Interviewer: The target is an mRNA interferase from Clostridiaceae: MKIYRNSIIMVDFGELQGSVQKGIRPGVVIQNDIGNKYSTTTIVVPITGRIKKTLPTHHELSSKNYCCLKCDSTILAEQVITISKEQILDIIGHLRDEDEFKLNEILAISMNIKTTEI

The starting binder is a nanobody: EVQLVESGGGLVQAGGSLRLSCAASGFTVSKGRMDWYRQAPGKQRVVVASIFTRGTTIYSNSVKGRFTISRDNAKNTVYLQMNSLKPEDTAVYYCAAFKYDDPVRRTYAYWGQGTQVTVSS

A model of the two together, with the target as the first chain:
């Protein structure tokens, strides 16, 4: 199973404490592809269903654009998680170009990265 | 060409059991996500069970503990064992396959024609 940056994957997050996502749910791979090729781990952000109150670190995905998603969904860029590749159940899709750009924006917000660096 | 053909539907008394089959051609059932969906009269089509490439299964809350999804790779077939059936399980049941095409980076969805399950009280 080969994963790439911006792959949409189904992940077994197991049981996590607090407000982090848990159980089996989709996620987006955000690790660079050198890491994705050679490491036993990758870095993901979860995708969850409908959210009433969104944050600047959220980006919505329409199920009309993603048949791999069961409903309109939200990427949670504030919930960055390192996972073992053994937790990956399936590759279910890939982000469209416009959603890739938005993902990069919300990750920069989440990590306090300035896109206009001096 | 991908084809999914469901069979095994029918009429059954409440508390009874049925086993649905989904025979696949043009798609290897172990190399993609396979789902069972159902659509009750006047309702939207909803997923009830999924099996992933690594064999892990998930179920909707309404069927968990009563239904079991499985696959036979040699027969290229996916099953839905339905036990303790209730009248609310009455629906058309659809097999679905989701194929991720790595070079094109697209997911394609394929659907069977459906098989009717009717549970009488």

How does it sit?

Designer: Its CDR2 and CDR3 loops lie along the target strand from L89 to H94. In CDR2, F52 nestles among target M10, I24, L89 and D90, while T53 and R54 hydrogen-bond to the target backbone. In CDR3, Y100 covers target I91 through H94. Numbering is sequential along each chain, with no antibody scheme. All the structures and binding outcomes here are computer predictions, not measurements.

Interviewer: With that as the template, how would T56A plus F98P change the interaction?

Designer: They would weaken it greatly, by prediction. In the template, T56 in CDR2 rests against target L89, and F98 in CDR3 grazes target C67. The variant has no reliable placement, so its contacts can't be read. Proline may distort CDR3, but either mutation could be responsible.

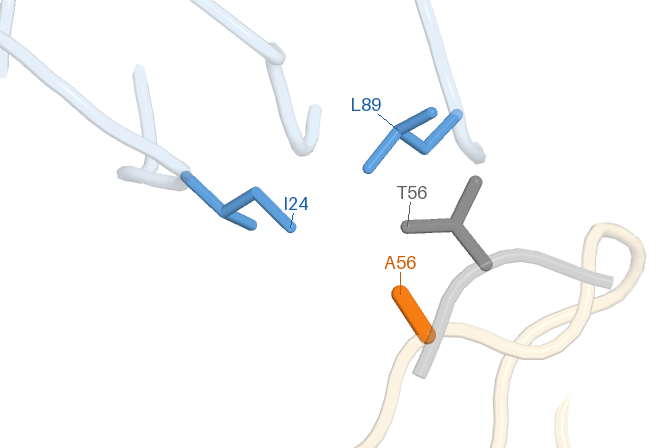
T56A near target I24 and L89, with the old side chain gray, the new one orange and target residues blue. In every panel, a dashed line is a polar contact in that particular model; the text goes by what most predictions agree on, which may be fewer bonds.

Interviewer: Is the variant with R33K and F52V a stronger binder?

Designer: No, it's predicted to be weaker. R33 in CDR1 only skims the target, whereas F52 fills a largely hydrophobic patch. Valine may be too small for that patch, but this variant also lacks a dependable pose, and the two effects can't be separated.

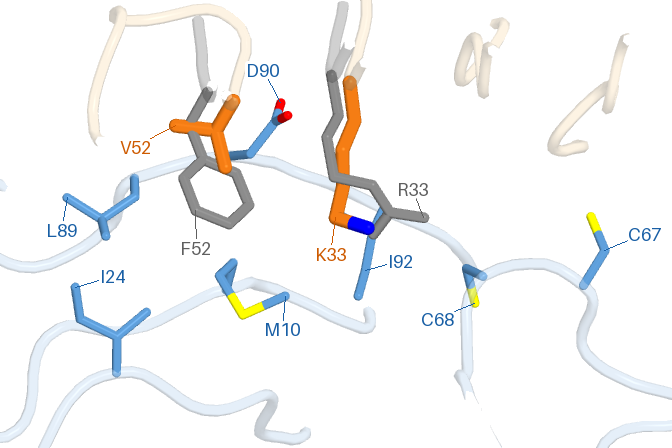
F52V and R33K, with target M10, I24, L89, D90 and I92.

Interviewer: Better, worse or a tie for R33Y?

Designer: Better, as modelled, and it becomes the template. Arginine made only glancing contacts; tyrosine lies against target I92 and hydrogen-bonds to target K70. That lysine also gains a salt bridge from binder D35 and a hydrogen bond from binder Y37. A bulky, uncharged residue probably makes a better neighbor for it than another positive charge.

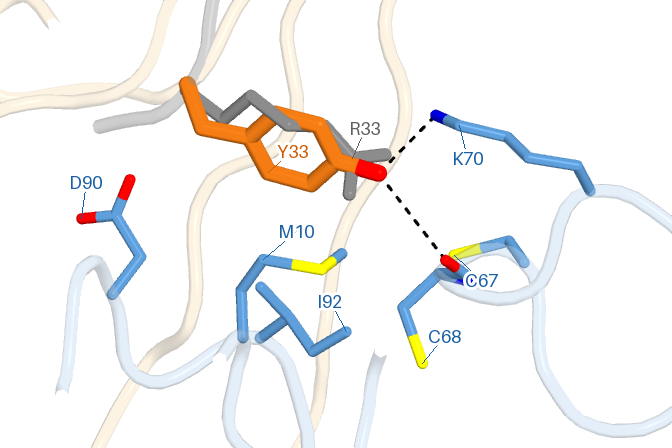
R33Y among target M10, K70, D90 and I92.

Interviewer: What would S50Y do to the interaction?

Designer: It's expected to weaken it. Serine in CDR2 just reaches target K70, and tyrosine presses against it. But binder Y33 and V47 lose their hold on that lysine, and binder F52 leaves target I24. The ring seems to crowd its neighbors.

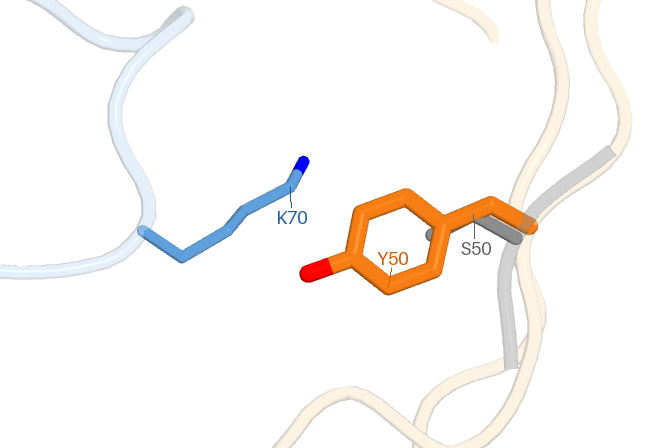
S50Y beside target K70.

Interviewer: Does R54S with Y100R make a stronger binder?

Designer: No, a far weaker one in the prediction. Binder R54 hydrogen-bonded to the backbone of target E86, and binder Y100 lay over target I91, G93 and H94. No trustworthy pose emerges for the variant. Arginine may be a poor substitute for a ring on that strand, though neither mutation is isolated.

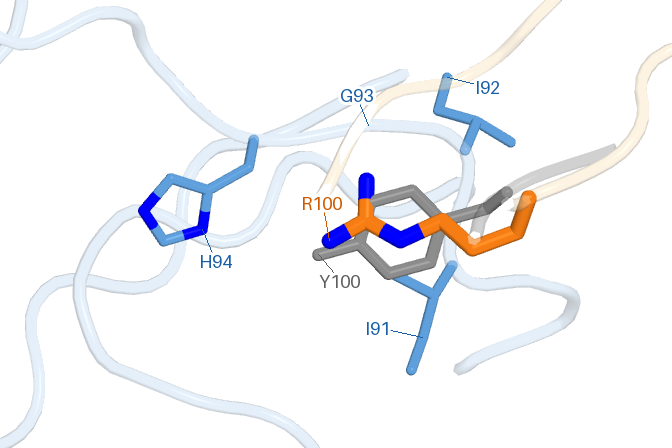
Y100R, with the variant laid onto the earlier design's pose beside target I91 through H94.

Interviewer: How would you tag F98L: better, worse or tie?

Designer: Better, by prediction, so it joins Y33 in the template. Phenylalanine met only target C67, while leucine reaches target C67, C68 and I92. Its branched shape apparently fits between the target's loop and strand, outweighing a lost contact between binder A109 and target C67.

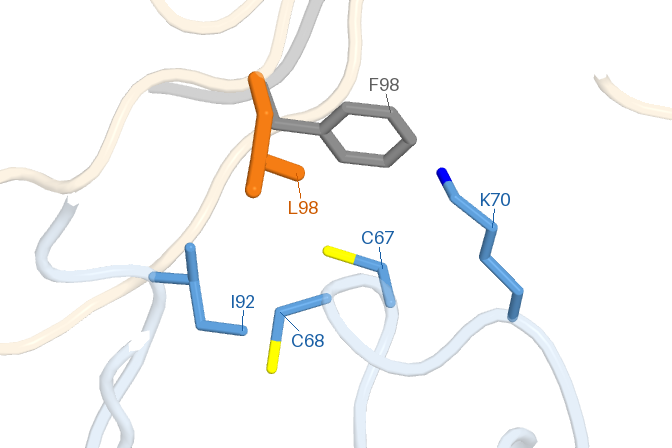
F98L with target C67, C68, K70 and I92.

Interviewer: How would F52M together with L98Y affect binding?

Designer: They would sharply weaken predicted binding. Methionine keeps target M10 but gives up I24, L89 and D90; tyrosine keeps target C67 but gives up C68 and I92. The pose shifts, and binder Y100 also loses target I92. Both hydrophobic patches erode together, so neither mutation takes sole blame.

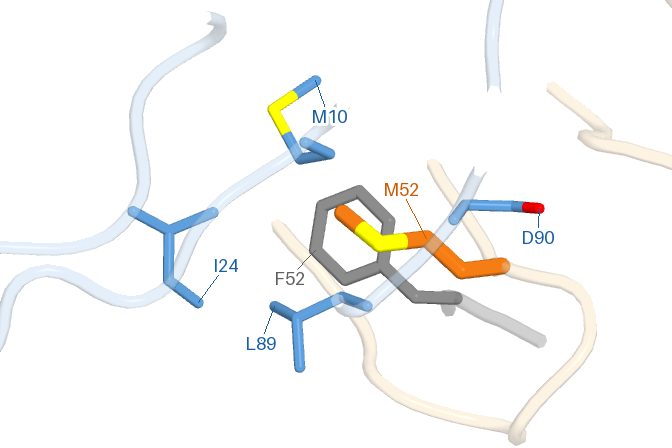
F52M with target M10, I24, L89 and D90.

Interviewer: Is the Y33A variant stronger?

Designer: No, it's computed to be weaker. In this template, tyrosine lies against target M10, D90 and I92, whereas alanine merely brushes D90. A methyl group probably leaves too much of that space empty.

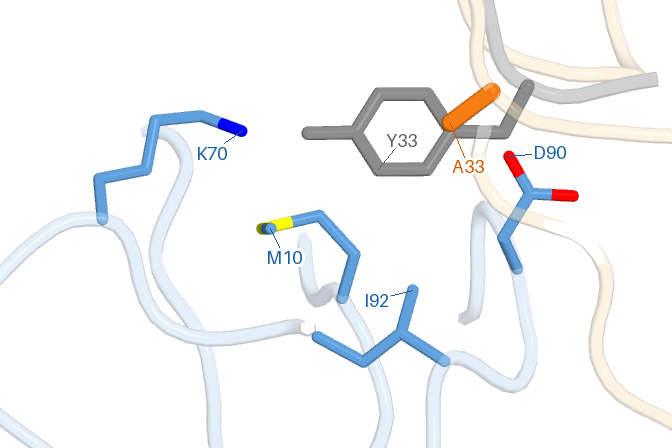
Y33A with target M10, K70, D90 and I92.

Interviewer: Is T53K better, worse or a tie?

Designer: Much worse, as modelled. Threonine in CDR2 hydrogen-bonds to target D90 through both backbone and side chain. Lysine trades those bonds for a salt bridge and packing there, while binder F52 loses target D90 and binder L98 loses target C68 and I92. Matching charges apparently can't make up for the short residue's close fit.

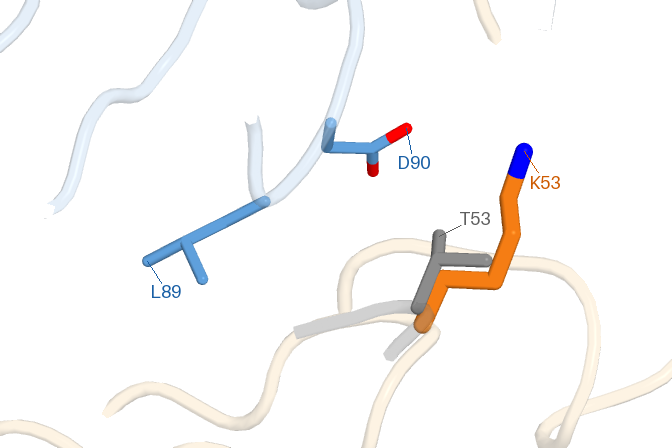
T53K beside target L89 and D90.

Interviewer: How would A109F change the interaction?

Designer: It likely wouldn't, according to the prediction. Alanine in CDR3 sits at the edge of target C67. Phenylalanine makes fuller contact, but binder L98 loses its own contact with that cysteine, so the effects may cancel. The template keeps alanine.

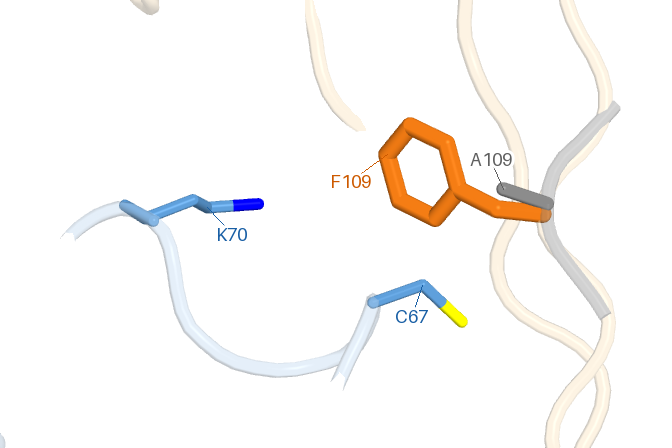
A109F near target C67 and K70.

Interviewer: Is the variant with R54K and D102E a stronger binder?

Designer: Yes, it's predicted to be stronger, and both enter the template. Lysine keeps the hydrogen bonds to the backbone of target E86 and I88, though it sheds arginine's packing against target E86 and L89. In CDR3, the longer glutamate settles against target Y4, which aspartate hardly reached, and binder A109 regains target C67. The extra reach may help, but the credit belongs to the pair.

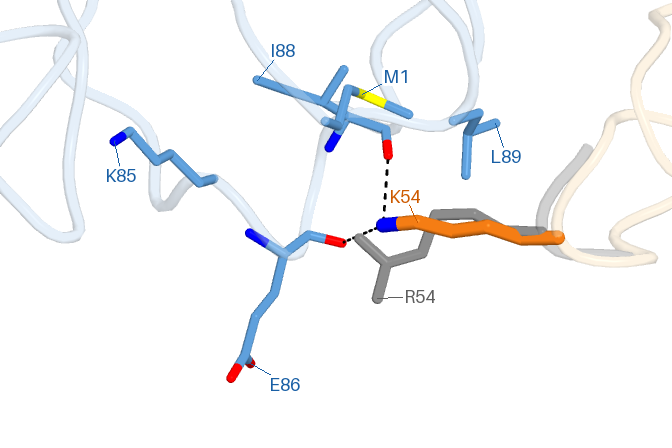
R54K with target K85, E86, I88 and L89.

Interviewer: Better, worse or tie for Y100F plus E102K?

Designer: Far worse, by computation. Phenylalanine retains target I91, G93 and H94 but loses I92. Lysine leaves target Y4 and only grazes target K2, and binder I58 comes off target I24. The missing hydroxyl, the positive charge near a target lysine, or both could be at fault.

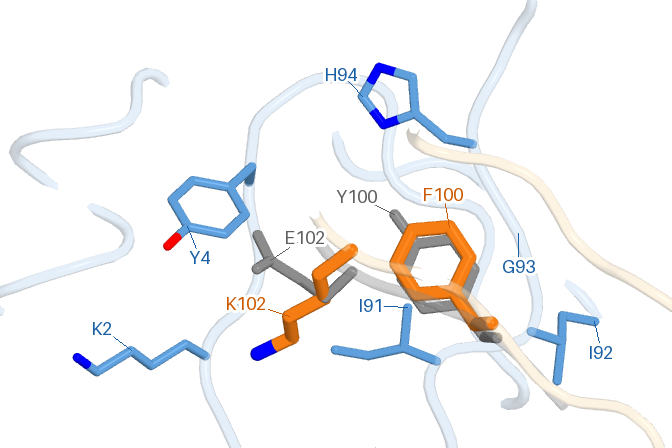
Y100F and E102K with target K2, Y4 and I91 through H94.

Interviewer: What would L98H do to binding?

Designer: It's expected to weaken it. Histidine stays on target C67 and hydrogen-bonds to its backbone, but lacks leucine's contacts with target C68 and I92. Binder Y33 also loses target M10, although binder T53 gains packing against target D90. This spot seems to value nonpolar fit above an added hydrogen bond.

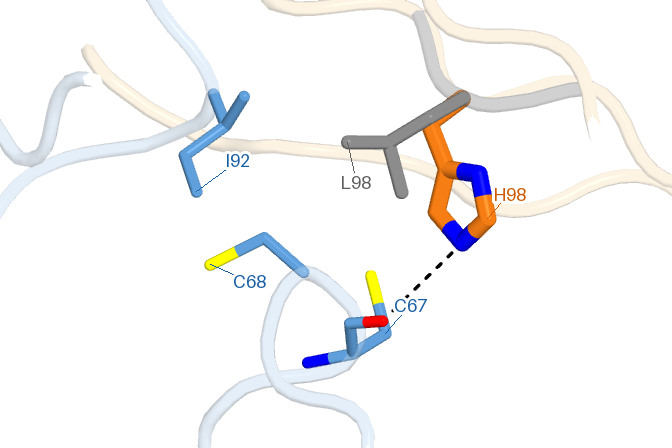
L98H with target C67, C68 and I92.

Interviewer: Does D35N give a stronger binder?

Designer: No, a weaker one, as modelled. Aspartate in CDR1 forms the salt bridge with target K70; asparagine, similar in size but neutral, finds no lasting contact. Binder L98 also slips from target C68 and I92, suggesting that the charge pair steadies nearby packing.

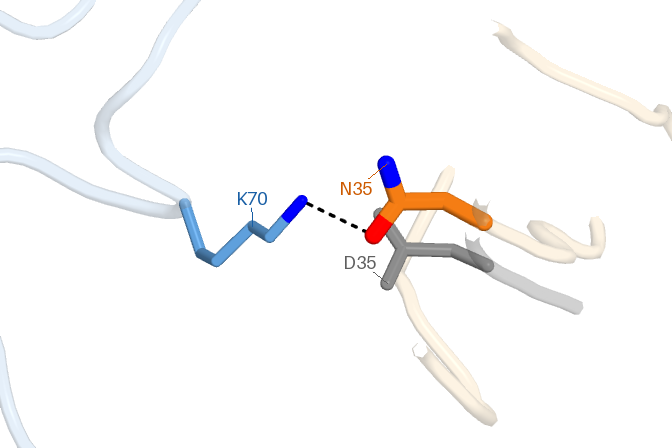
D35N beside target K70.

Interviewer: Which tag fits I58W with T107S: better, worse or tie?

Designer: Better, in the prediction, and both are carried forward. Tryptophan in CDR2 meets target I24, as isoleucine did. Serine in CDR3 keeps the hydrogen bond to the backbone of target I92 but drops threonine's contact with target C67, while binder Y33 gains target D90. The larger ring may bury more surface, but the contacts don't say which mutation matters.

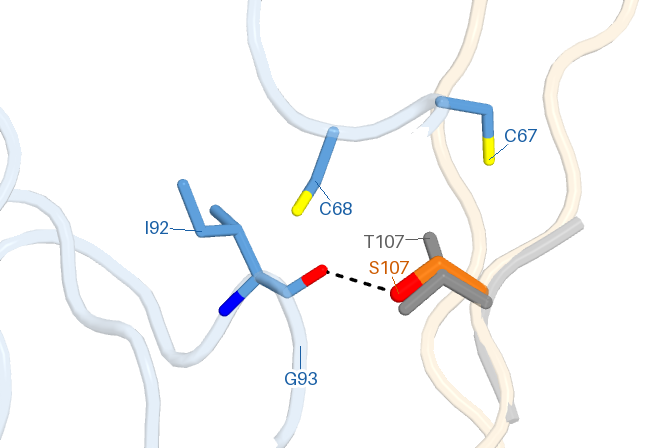
T107S with target C67, C68, I92 and G93.

Interviewer: How would Y100L change the interaction?

Designer: It would weaken the modelled interaction. Tyrosine spans target I91 through H94, while leucine holds only I91, and binder E102 loses target Y4. A broad, flat ring probably suits this stretch, where target G93 has no side chain and leaves the backbone accessible.

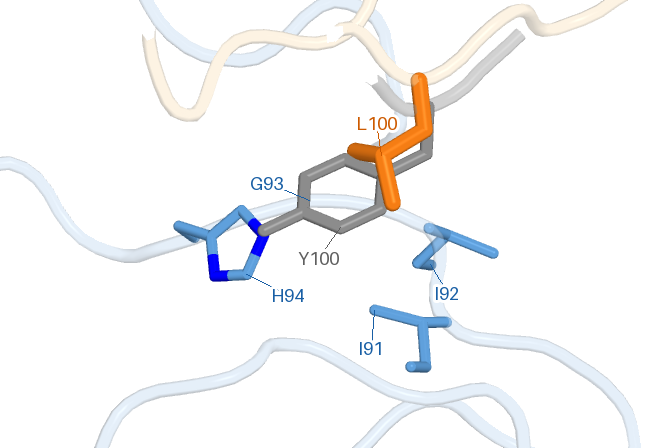
Y100L along target I91 through H94.

Interviewer: Is the Y33L variant a stronger binder?

Designer: No, it's predicted to bind about as well, and tyrosine stays. Leucine loses target M10 and the hydrogen bond to target K70, and only skims target D90 and I92. Binder T53 may compensate, gaining a hydrogen bond to the backbone of target L89 and packing against D90. Since arginine and alanine both trail tyrosine, uncharged bulk may be the main need here.

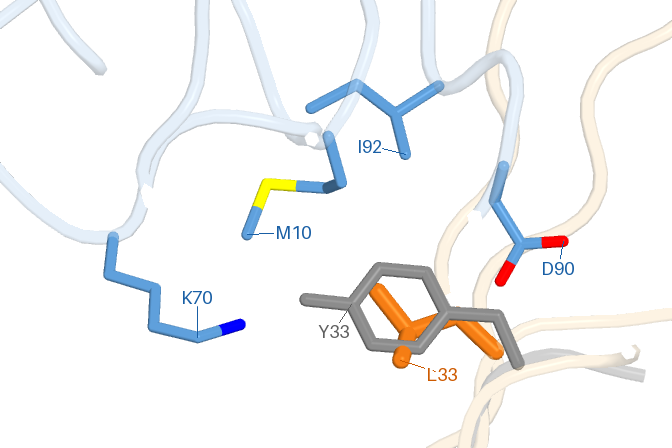
Y33L with target M10, K70, D90 and I92.

Interviewer: And T56F: better, worse or tie?

Designer: Worse, as computed. Threonine and phenylalanine both rest against target L89, so the contacts don't explain the drop.

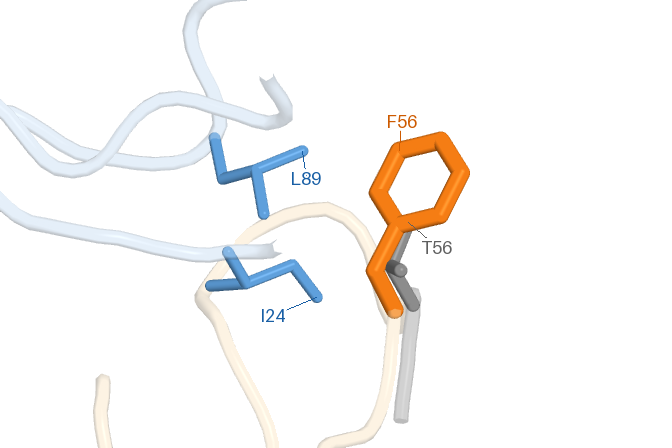
T56F near target I24 and L89.

Interviewer: Which design comes out best overall?

Designer: The template carrying R33Y, R54K, I58W, F98L, D102E and T107S. It is predicted to bind far better than the start, and its interface is modelled with confidence. Its sequence is: EVQLVESGGGLVQAGGSLRLSCAASGFTVSKGYMDWYRQAPGKQRVVVASIFTKGTTWYSNSVKGRFTISRDNAKNTVYLQMNSLKPEDTAVYYCAALKYDEPVRRSYAYWGQGTQVTVSS

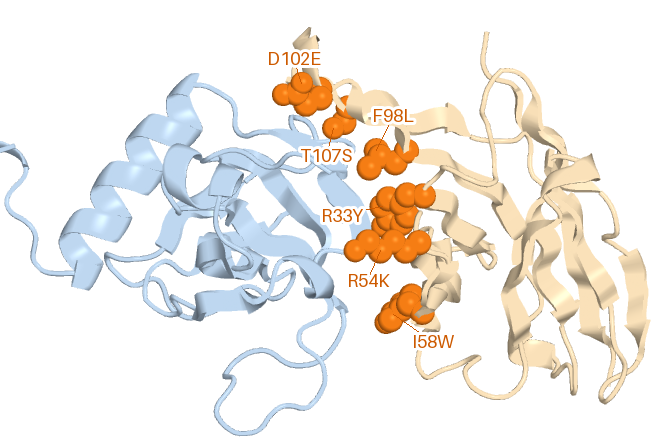
The whole final complex, with the target pale blue, the binder pale orange and side chains that differ from the start as orange spheres.

Interviewer: What does this target want from a binder?

Designer: The predictions favor close packing along the target strand from L89 to H94 and the patches beside it. On the binder, that means phenylalanine at 52 against target M10, I24 and L89, leucine at 98 against target C67, C68 and I92, and tyrosine at 100 across the strand. Around target K70, they favor a bulky, uncharged residue at binder position 33 and a negative charge at 35, supported by framework Y37 and V47.

Short hydroxyl residues at binder positions 53 and 107 supply hydrogen bonds to target D90 and the backbone of target I92. Binder K54 with E102, and W58 with S107, are supported only as pairs.

The predictions argue against large rings at binder positions 50 and 56, lysine at 53, histidine at 98, leucine at 100, alanine or arginine at 33, and neutralizing 35. A new hydrogen bond or salt bridge tends not to pay here when it costs the surrounding packing.